Engineer: The target is a bacterial acyl carrier protein.

Target sequence: MQEKLLDIINSIKRNKFEDQFLELKPEQQLREDLNFDSFDLAELTVKIEEEFGVDIFEDGLVNSVHEIYAKL

Starting antibody Fv: VH: EVQLLESGGGLVQPGGSLRLSCAASGFDFSSQMMSWVRQAPGKGLEWVSAISSGGGVTYYADSVKGRFTISRDNSKNTLYLQMNSLRAEDTAVYYCVKEEGEVEGGVLIEEDSWGRGTTVTVSS VL: QSVLTQPPSVSEAPGQRVTIACSGSSSKSILVLVSWYQQLPGKAPTLLIYYNFIRESGVSDRFSGSKSGTSASLAISGLQSEDEADYYCAAFDLRTKFYVFGGGTKVTVL

Here is the predicted structure of the unmutated complex.
Amino acid sequence: MQEKLLDIINSIKRNKFEDQFLELKPEQQLREDLNFDSFDLAELTVKIEEEFGVDIFEDGLVNSVHEIYAKL
Amino acid sequence: EVQLLESGGGLVQPGGSLRLSCAASGFDFSSQMMSWVRQAPGKGLEWVSAISSGGGVTYYADSVKGRFTISRDNSKNTLYLQMNSLRAEDTAVYYCVKEEGEVEGGVLIEEDSWGRGTTVTVSS
Amino acid sequence: QSVLTQPPSVSEAPGQRVTIACSGSSSKSILVLVSWYQQLPGKAPTLLIYYNFIRESGVSDRFSGSKSGTSASLAISGLQSEDEADYYCAAFDLRTKFYVFGGGTKVTVL
Repeated sequence: MQEKLLDIINSIKRNKFEDQFLELKPEQQLREDLNFDSFDLAELTVKIEEEFGVDIFEDGLVNSVHEIYAKL
Repeated sequence: EVQLLESGGGLVQPGGSLRLSCAASGFDFSSQMMSWVRQAPGKGLEWVSAISSGGGVTYYADSVKGRFTISRDNSKNTLYLQMNSLRAEDTAVYYCVKEEGEVEGGVLIEEDSWGRGTTVTVSS
Repeated sequence: QSVLTQPPSVSEAPGQRVTIACSGSSSKSILVLVSWYQQLPGKAPTLLIYYNFIRESGVSDRFSGSKSGTSASLAISGLQSEDEADYYCAAFDLRTKFYVFGGGTKVTVL
């Protein structure tokens, strides 16, 4: 589960020619720490729904790694 | 006050080129993702292109890939759209769009903003 | 060539509730990060709803968004003559990795 989320995030970073993460920390912020813009968040949401069957934005905004885990 | 002012539209023949500009003020332009949206006469809206805040990542609708190039100059607070190999179906009003802001604590702190548009007409 | 389907028009009497559906191009399409825009006649569009449900600053609580799997909906309660406009949904298209608009819905107040 954590490994699959890491793969998704690294896939998005790779498409932007950015460094890959070895691990995710729960406190990391999607916008401020992972440097995700609105299009990255859209891609993230689609990939999470494909992998886990969950729409992480269903109940509101999500902006940290631990908030993603709480939805899975 | 956020202001977006598009320019560079006009009448051009098929196969021609135009460069659109969008002068931005009233916000931190260099921190915002920017987009172009167009609307053909009597038709709906179409996302054309988007560019990351630093300019390093660009996105294009399939209908314009290979013909249009989005760019920005953060030192001049200006967004651009270079349109080459224009076709009749590119005829539209082109809007410069500032992307929506971040929400803190469940409350929106910025609003989406659209310019007034600039008209491109591709006709013989 | 919209990938999002909306009814071309809806109408209701003043004070009533109208609902505008937005659906993907297939039964397995999942709509994500849905936004809704209002375009008054002769004007540029303005954002009403983003991130599926969140109203833009200054937008009346008569407007609400909802989402269920493959579809999304905008509801306008207490319909007023000022609500006559075209309404567009927008969502992320996985195929192009870009946002797309629905075809638009004209709301008429009877």

Analyst: All structures and effects discussed here are a model's predictions, plausible but unconfirmed by measurement.

Engineer: I'll number each chain sequentially, with H: and L: for the antibody's heavy and light chains and no prefix for the target. What does L:K97S in CDR-L3 do?

Analyst: Predicted affinity is essentially unchanged. The lysine only grazes target F39, and serine makes no lasting contact, so there seems little to lose. The parent sequence, our best so far, stays as it is.

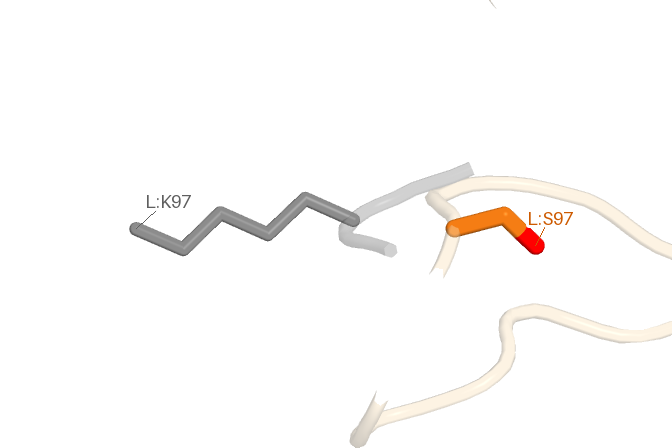
L:K97S, with the old binder overlaid on the new pose, the old side chain gray and the new orange; target residues, blue elsewhere, are too distant to appear. Throughout, dashed lines are the polar contacts of just the one model drawn; a bond that most other predictions lack is treated as absent in the text.

Engineer: What about L:F53M, in CDR-L2?

Analyst: The modelled interaction is about as strong as before. Phenylalanine rests against E58 in a target loop, while methionine lies along neighboring D59 and G60. One nonpolar contact apparently substitutes for another, and the swap is not kept.

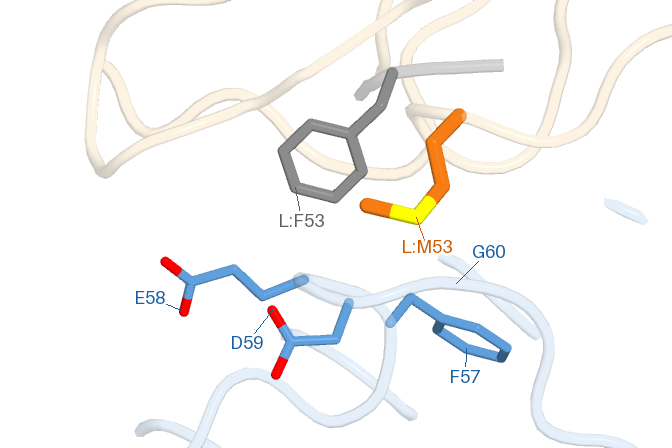
L:F53M beside target F57, E58, D59 and G60.

Engineer: How does L:Y99S in CDR-L3 fare?

Analyst: It is predicted to be harmless, with no benefit either. The tyrosine ring sits against target F39, which the short serine hardly reaches. That suggests this particular ring contributes little. The parent sequence keeps tyrosine.

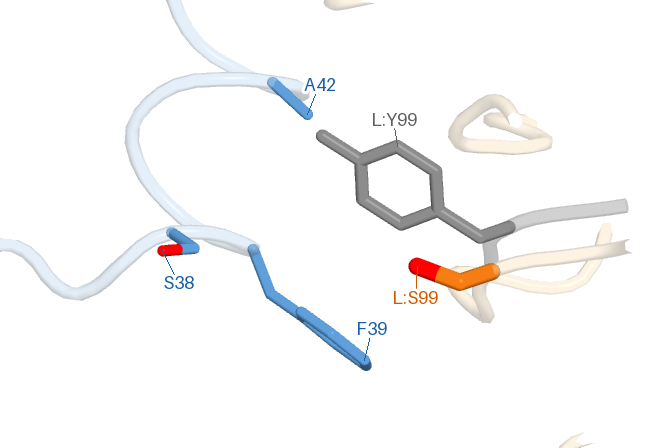
L:Y99S with target S38, F39 and A42.

Engineer: And H:E102L, in CDR-H3?

Analyst: Predicted binding stays level. Glutamate has no steady partner, whereas leucine reaches target R31 and L41. A new hydrophobic contact might be expected to help, but this one brings no evident gain and is not carried forward.

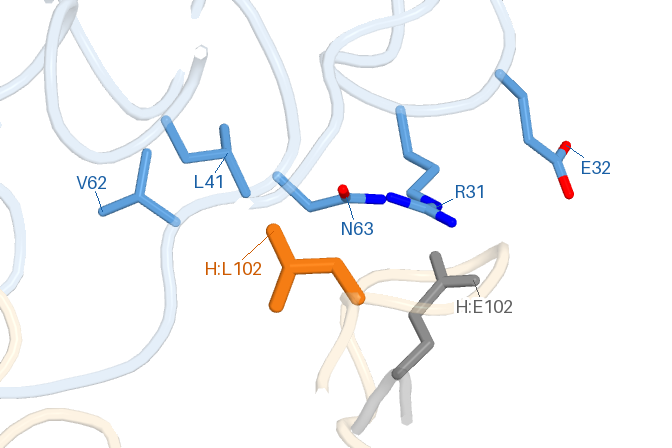
H:E102L near target R31, E32, L41, V62 and N63.

Engineer: The next step is L:I54L, in CDR-L2.

Analyst: This is predicted to be neutral. Both isomers lean on target L61, so that hydrophobic contact seems indifferent to where the side chain branches. Isoleucine stays.

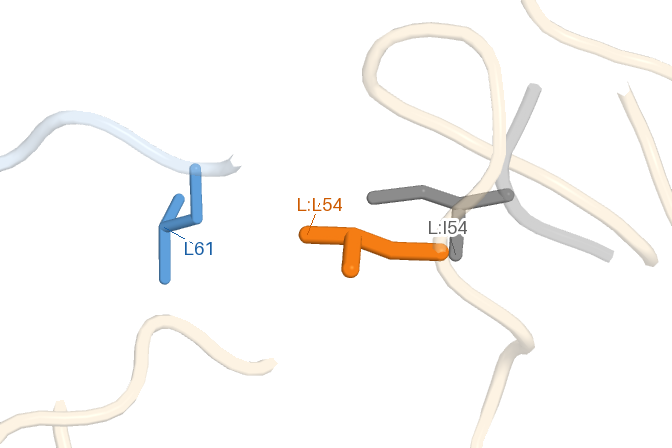
L:I54L next to target L61.

Engineer: What happens with L:I30T in CDR-L1?

Analyst: Predicted affinity hardly moves. Isoleucine and the smaller, more polar threonine both merely brush target E49, probably too lightly for their chemistry to matter. The parent sequence is unchanged.

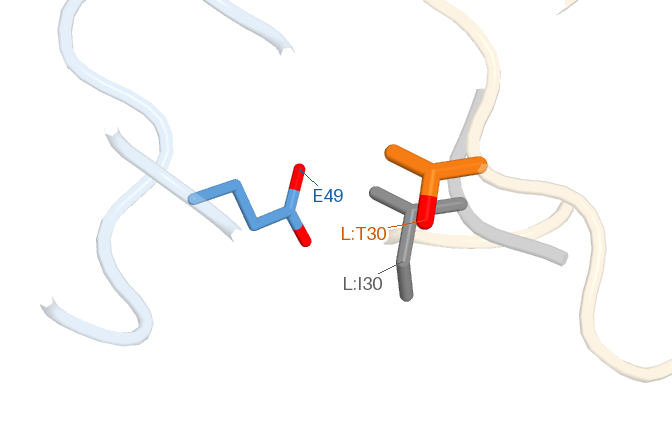
L:I30T next to target E49.

Engineer: How about H:M33L, in CDR-H1?

Analyst: That swap is predicted to improve binding, and it enters the parent sequence. Leucine touches target D37 and F39, just as methionine does. Elsewhere, H:L108 takes over from L:I54 against target L61. The less flexible leucine may fit more neatly beside the F39 ring, though the contacts alone don't explain the gain.

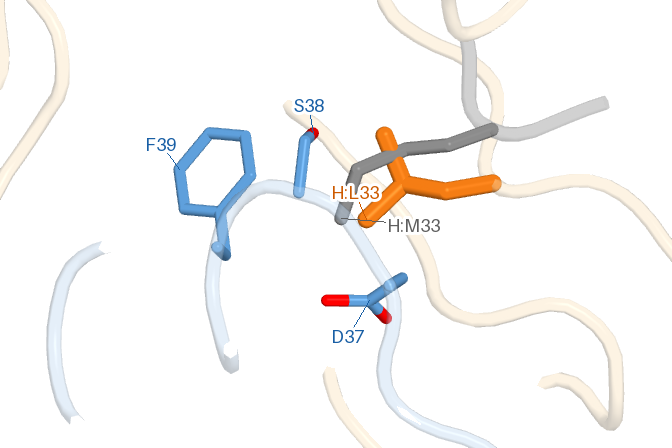
H:M33L with target D37, S38 and F39.

Engineer: What does L:F92R in CDR-L3 do?

Analyst: The modelled interaction gets weaker, so phenylalanine stays. Its ring covers A42 and V46 on a target helix. Arginine keeps A42 and hydrogen-bonds to S38, but leaves V46. Meanwhile, target F39 gains H:W47 as a neighbor and loses L:F98. Placing a charge against this largely nonpolar surface probably costs more than the hydrogen bond returns.

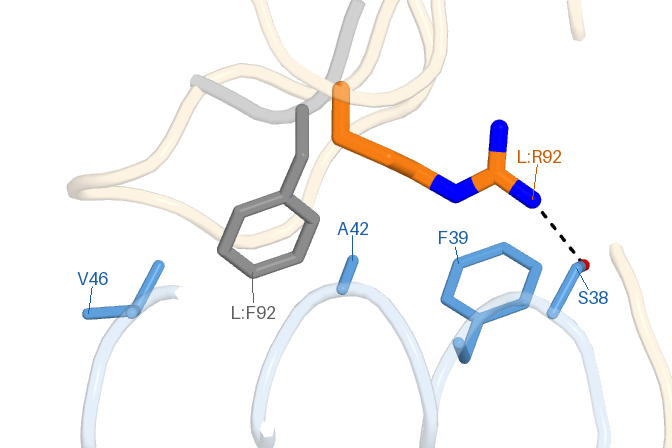
L:F92R with target S38, F39, A42 and V46.

Engineer: And L:L33W, in CDR-L1?

Analyst: This variant is predicted to bind more weakly and is dropped. Leucine nestles among target L41, A42 and F57. Tryptophan retains L41 and A42, but meets S38 instead of F57. Its large ring may be unable to settle into the same hydrophobic patch. L:I54 regains target L61 and L:K97 forms a salt bridge with target E43, yet these don't compensate.

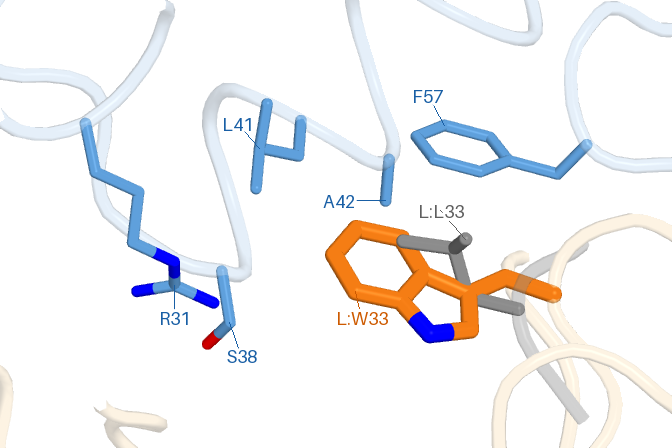
L:L33W among target R31, S38, L41, A42 and F57.

Engineer: What comes of H:L108E in CDR-H3?

Analyst: It leaves predicted affinity about where it is. Leucine contacts target L61, while glutamate finds no stable partner. That contact therefore looks dispensable, even though it appeared alongside H:M33L. The parent sequence retains leucine.

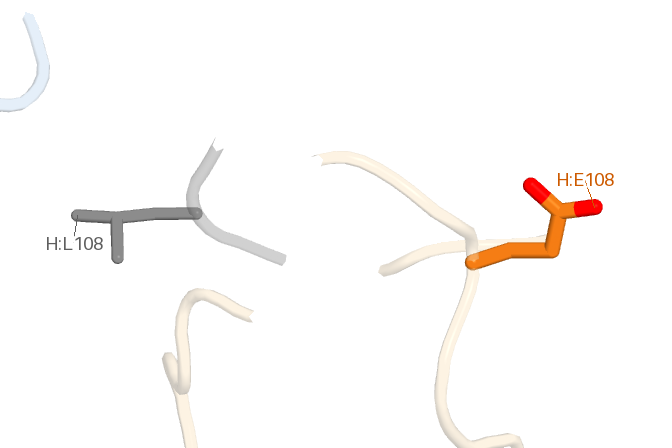
H:L108E, with the old binder overlaid on the new pose and no target residue near enough to draw.

Engineer: The next step is L:F92I, in CDR-L3.

Analyst: It is predicted to be harmless, though it isn't adopted. Where phenylalanine touches target A42 and V46, isoleucine touches S38, F39 and A42. Since isoleucine and arginine both give up V46, that loss alone is unlikely to explain the arginine result. Nonpolar character seems to matter more here than an aromatic ring.

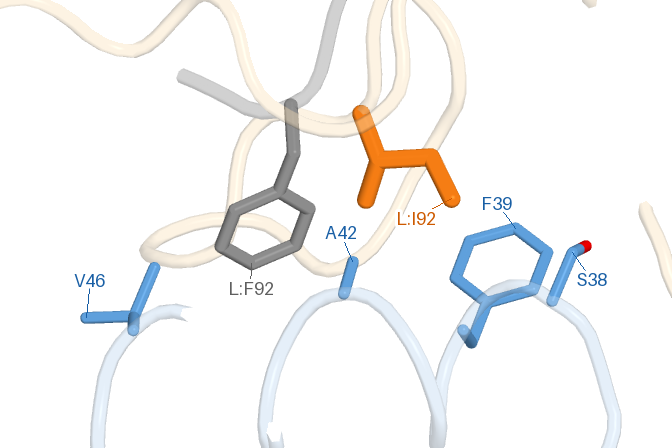
L:F92I with target S38, F39, A42 and V46.

Engineer: How does L:I54Y in CDR-L2 turn out?

Analyst: The modelled interaction is neither stronger nor weaker. In the current parent sequence, isoleucine has no persistent target contact. Tyrosine reaches G60 and L61 and hydrogen-bonds to the L61 backbone. That bond may only repay the cost of displacing water from the polar groups. Isoleucine remains.

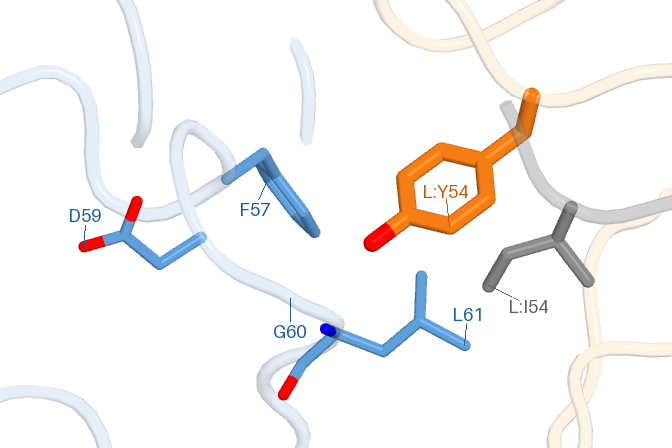
L:I54Y beside target F57, D59, G60 and L61.

Engineer: What about L:F98A, in CDR-L3?

Analyst: Predicted affinity increases, and the swap is carried forward. Phenylalanine lies against target F39, whereas alanine makes no steady contact. Nearby, L:L94 comes to rest on target E43. Removing the bulky ring may let the loop settle better against the helix, but that is an inference, since alanine adds nothing directly to the interface.

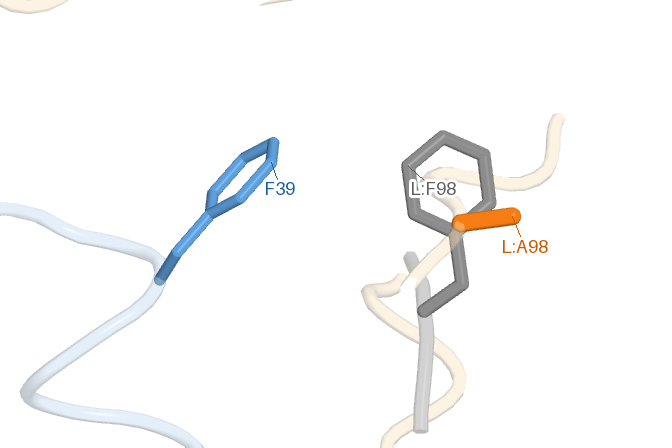
L:F98A near target F39.

Engineer: And L:L33E, in CDR-L1?

Analyst: It is predicted to impair binding, so leucine stays. Leucine now fits against target L41, A42, T45 and F57. Glutamate keeps A42 and hydrogen-bonds to T45, but abandons L41 and F57.

The neighbors shift too. L:Y51 loses its hydrogen bond to R31 and its contact with L41, and L:V32 leaves T45. New contacts of H:W47 with F39, L:F92 with S38 and L:L94 with A42 don't make up the difference. A carboxylate probably suits this hydrophobic patch poorly. Tryptophan also loses F57 here, which suggests that both leucine's shape and its nonpolar character count.

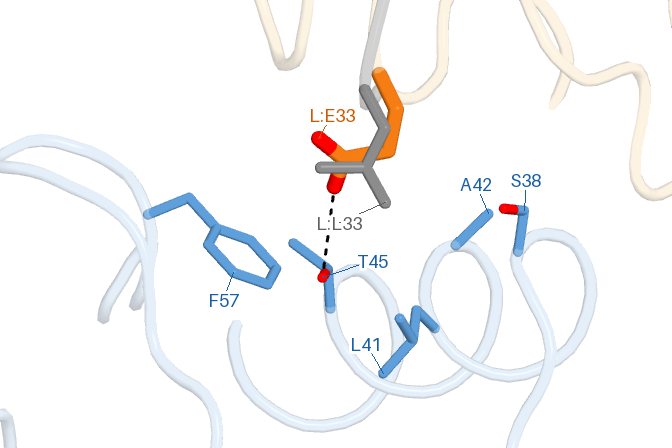
L:L33E among target S38, L41, A42, T45 and F57.

Engineer: What does L:F53N in CDR-L2 do?

Analyst: It is predicted to be helpful and joins the parent sequence. Phenylalanine lies along target E58, D59 and G60, while asparagine hydrogen-bonds to the E58 backbone. A small polar side chain plausibly suits this acidic loop better than a nonpolar one, consistent with methionine's neutral result in an earlier parent sequence.

Wider adjustments may contribute. H:E100 gains a backbone hydrogen bond with R31, L:F92 reaches S38 and L:L94 reaches A42, while L:V32 loses T45 and L:Y99 loses F39.

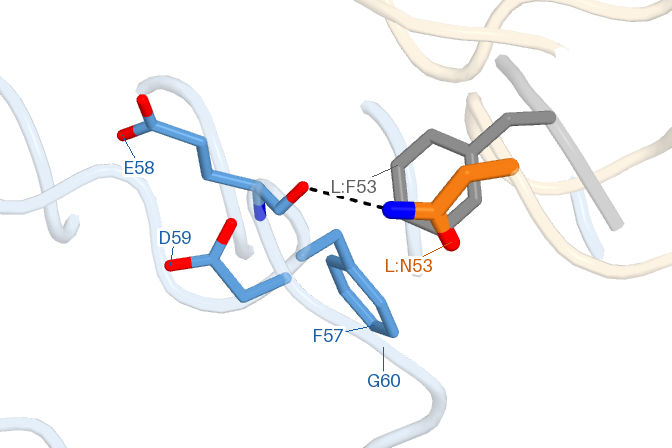
L:F53N beside target F57, E58, D59 and G60.

Engineer: Which design is best overall?

Analyst: The one carrying H:M33L+L:F53N+L:F98A. It is predicted to bind far more tightly than the starting antibody, although confidence in its modelled interface is only moderate.

Its sequence is: VH: EVQLLESGGGLVQPGGSLRLSCAASGFDFSSQLMSWVRQAPGKGLEWVSAISSGGGVTYYADSVKGRFTISRDNSKNTLYLQMNSLRAEDTAVYYCVKEEGEVEGGVLIEEDSWGRGTTVTVSS VL: QSVLTQPPSVSEAPGQRVTIACSGSSSKSILVLVSWYQQLPGKAPTLLIYYNNIRESGVSDRFSGSKSGTSASLAISGLQSEDEADYYCAAFDLRTKAYVFGGGTKVTVL

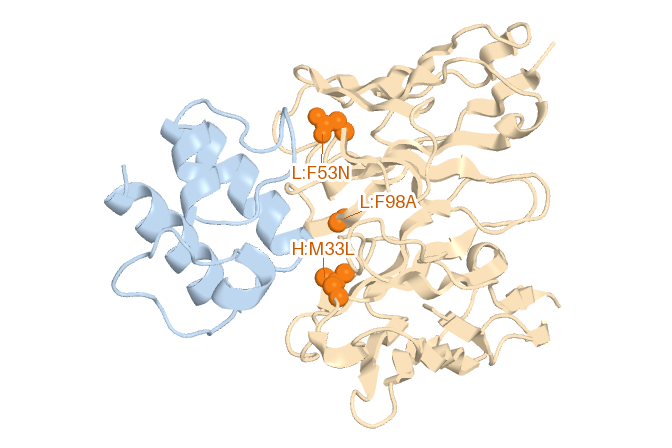
The final complex, with the target pale blue, the binder pale orange and the side chains of H:M33L+L:F53N+L:F98A as orange spheres.

Engineer: So what does this target want from a binder?

Analyst: The predictions favor nonpolar cover for the helical surface from S38 to V46. H:L33, H:A50 and H:Y59 surround F39, while L:V32, L:F92 and L:L94 gather around A42. L:L33 spans L41, A42, T45 and the loop residue F57. Leucine is preferred at position 33 of both chains, and either phenylalanine or isoleucine serves at L:92.

Around that core, they favor polar partners. L:N52 and L:N53 hydrogen-bond to the target backbone at F57 and E58. L:Y51 hydrogen-bonds to R31 while resting against L41, F57 and L61. Salt bridges join H:E99 to R31, L:K67 to D55 and L:K97 to E43. Among these polar partners, only L:N53 is backed by a favorable swap, and L:K97 is replaceable in the starting design.

The predictions argue against a very bulky or acidic side chain at L:33 and against arginine at L:92, and they prefer alanine to a large ring at L:98. Extra contacts from H:102 or L:54 bring no predicted gain, so matching size and chemistry to each patch appears more useful than simply touching more of the target.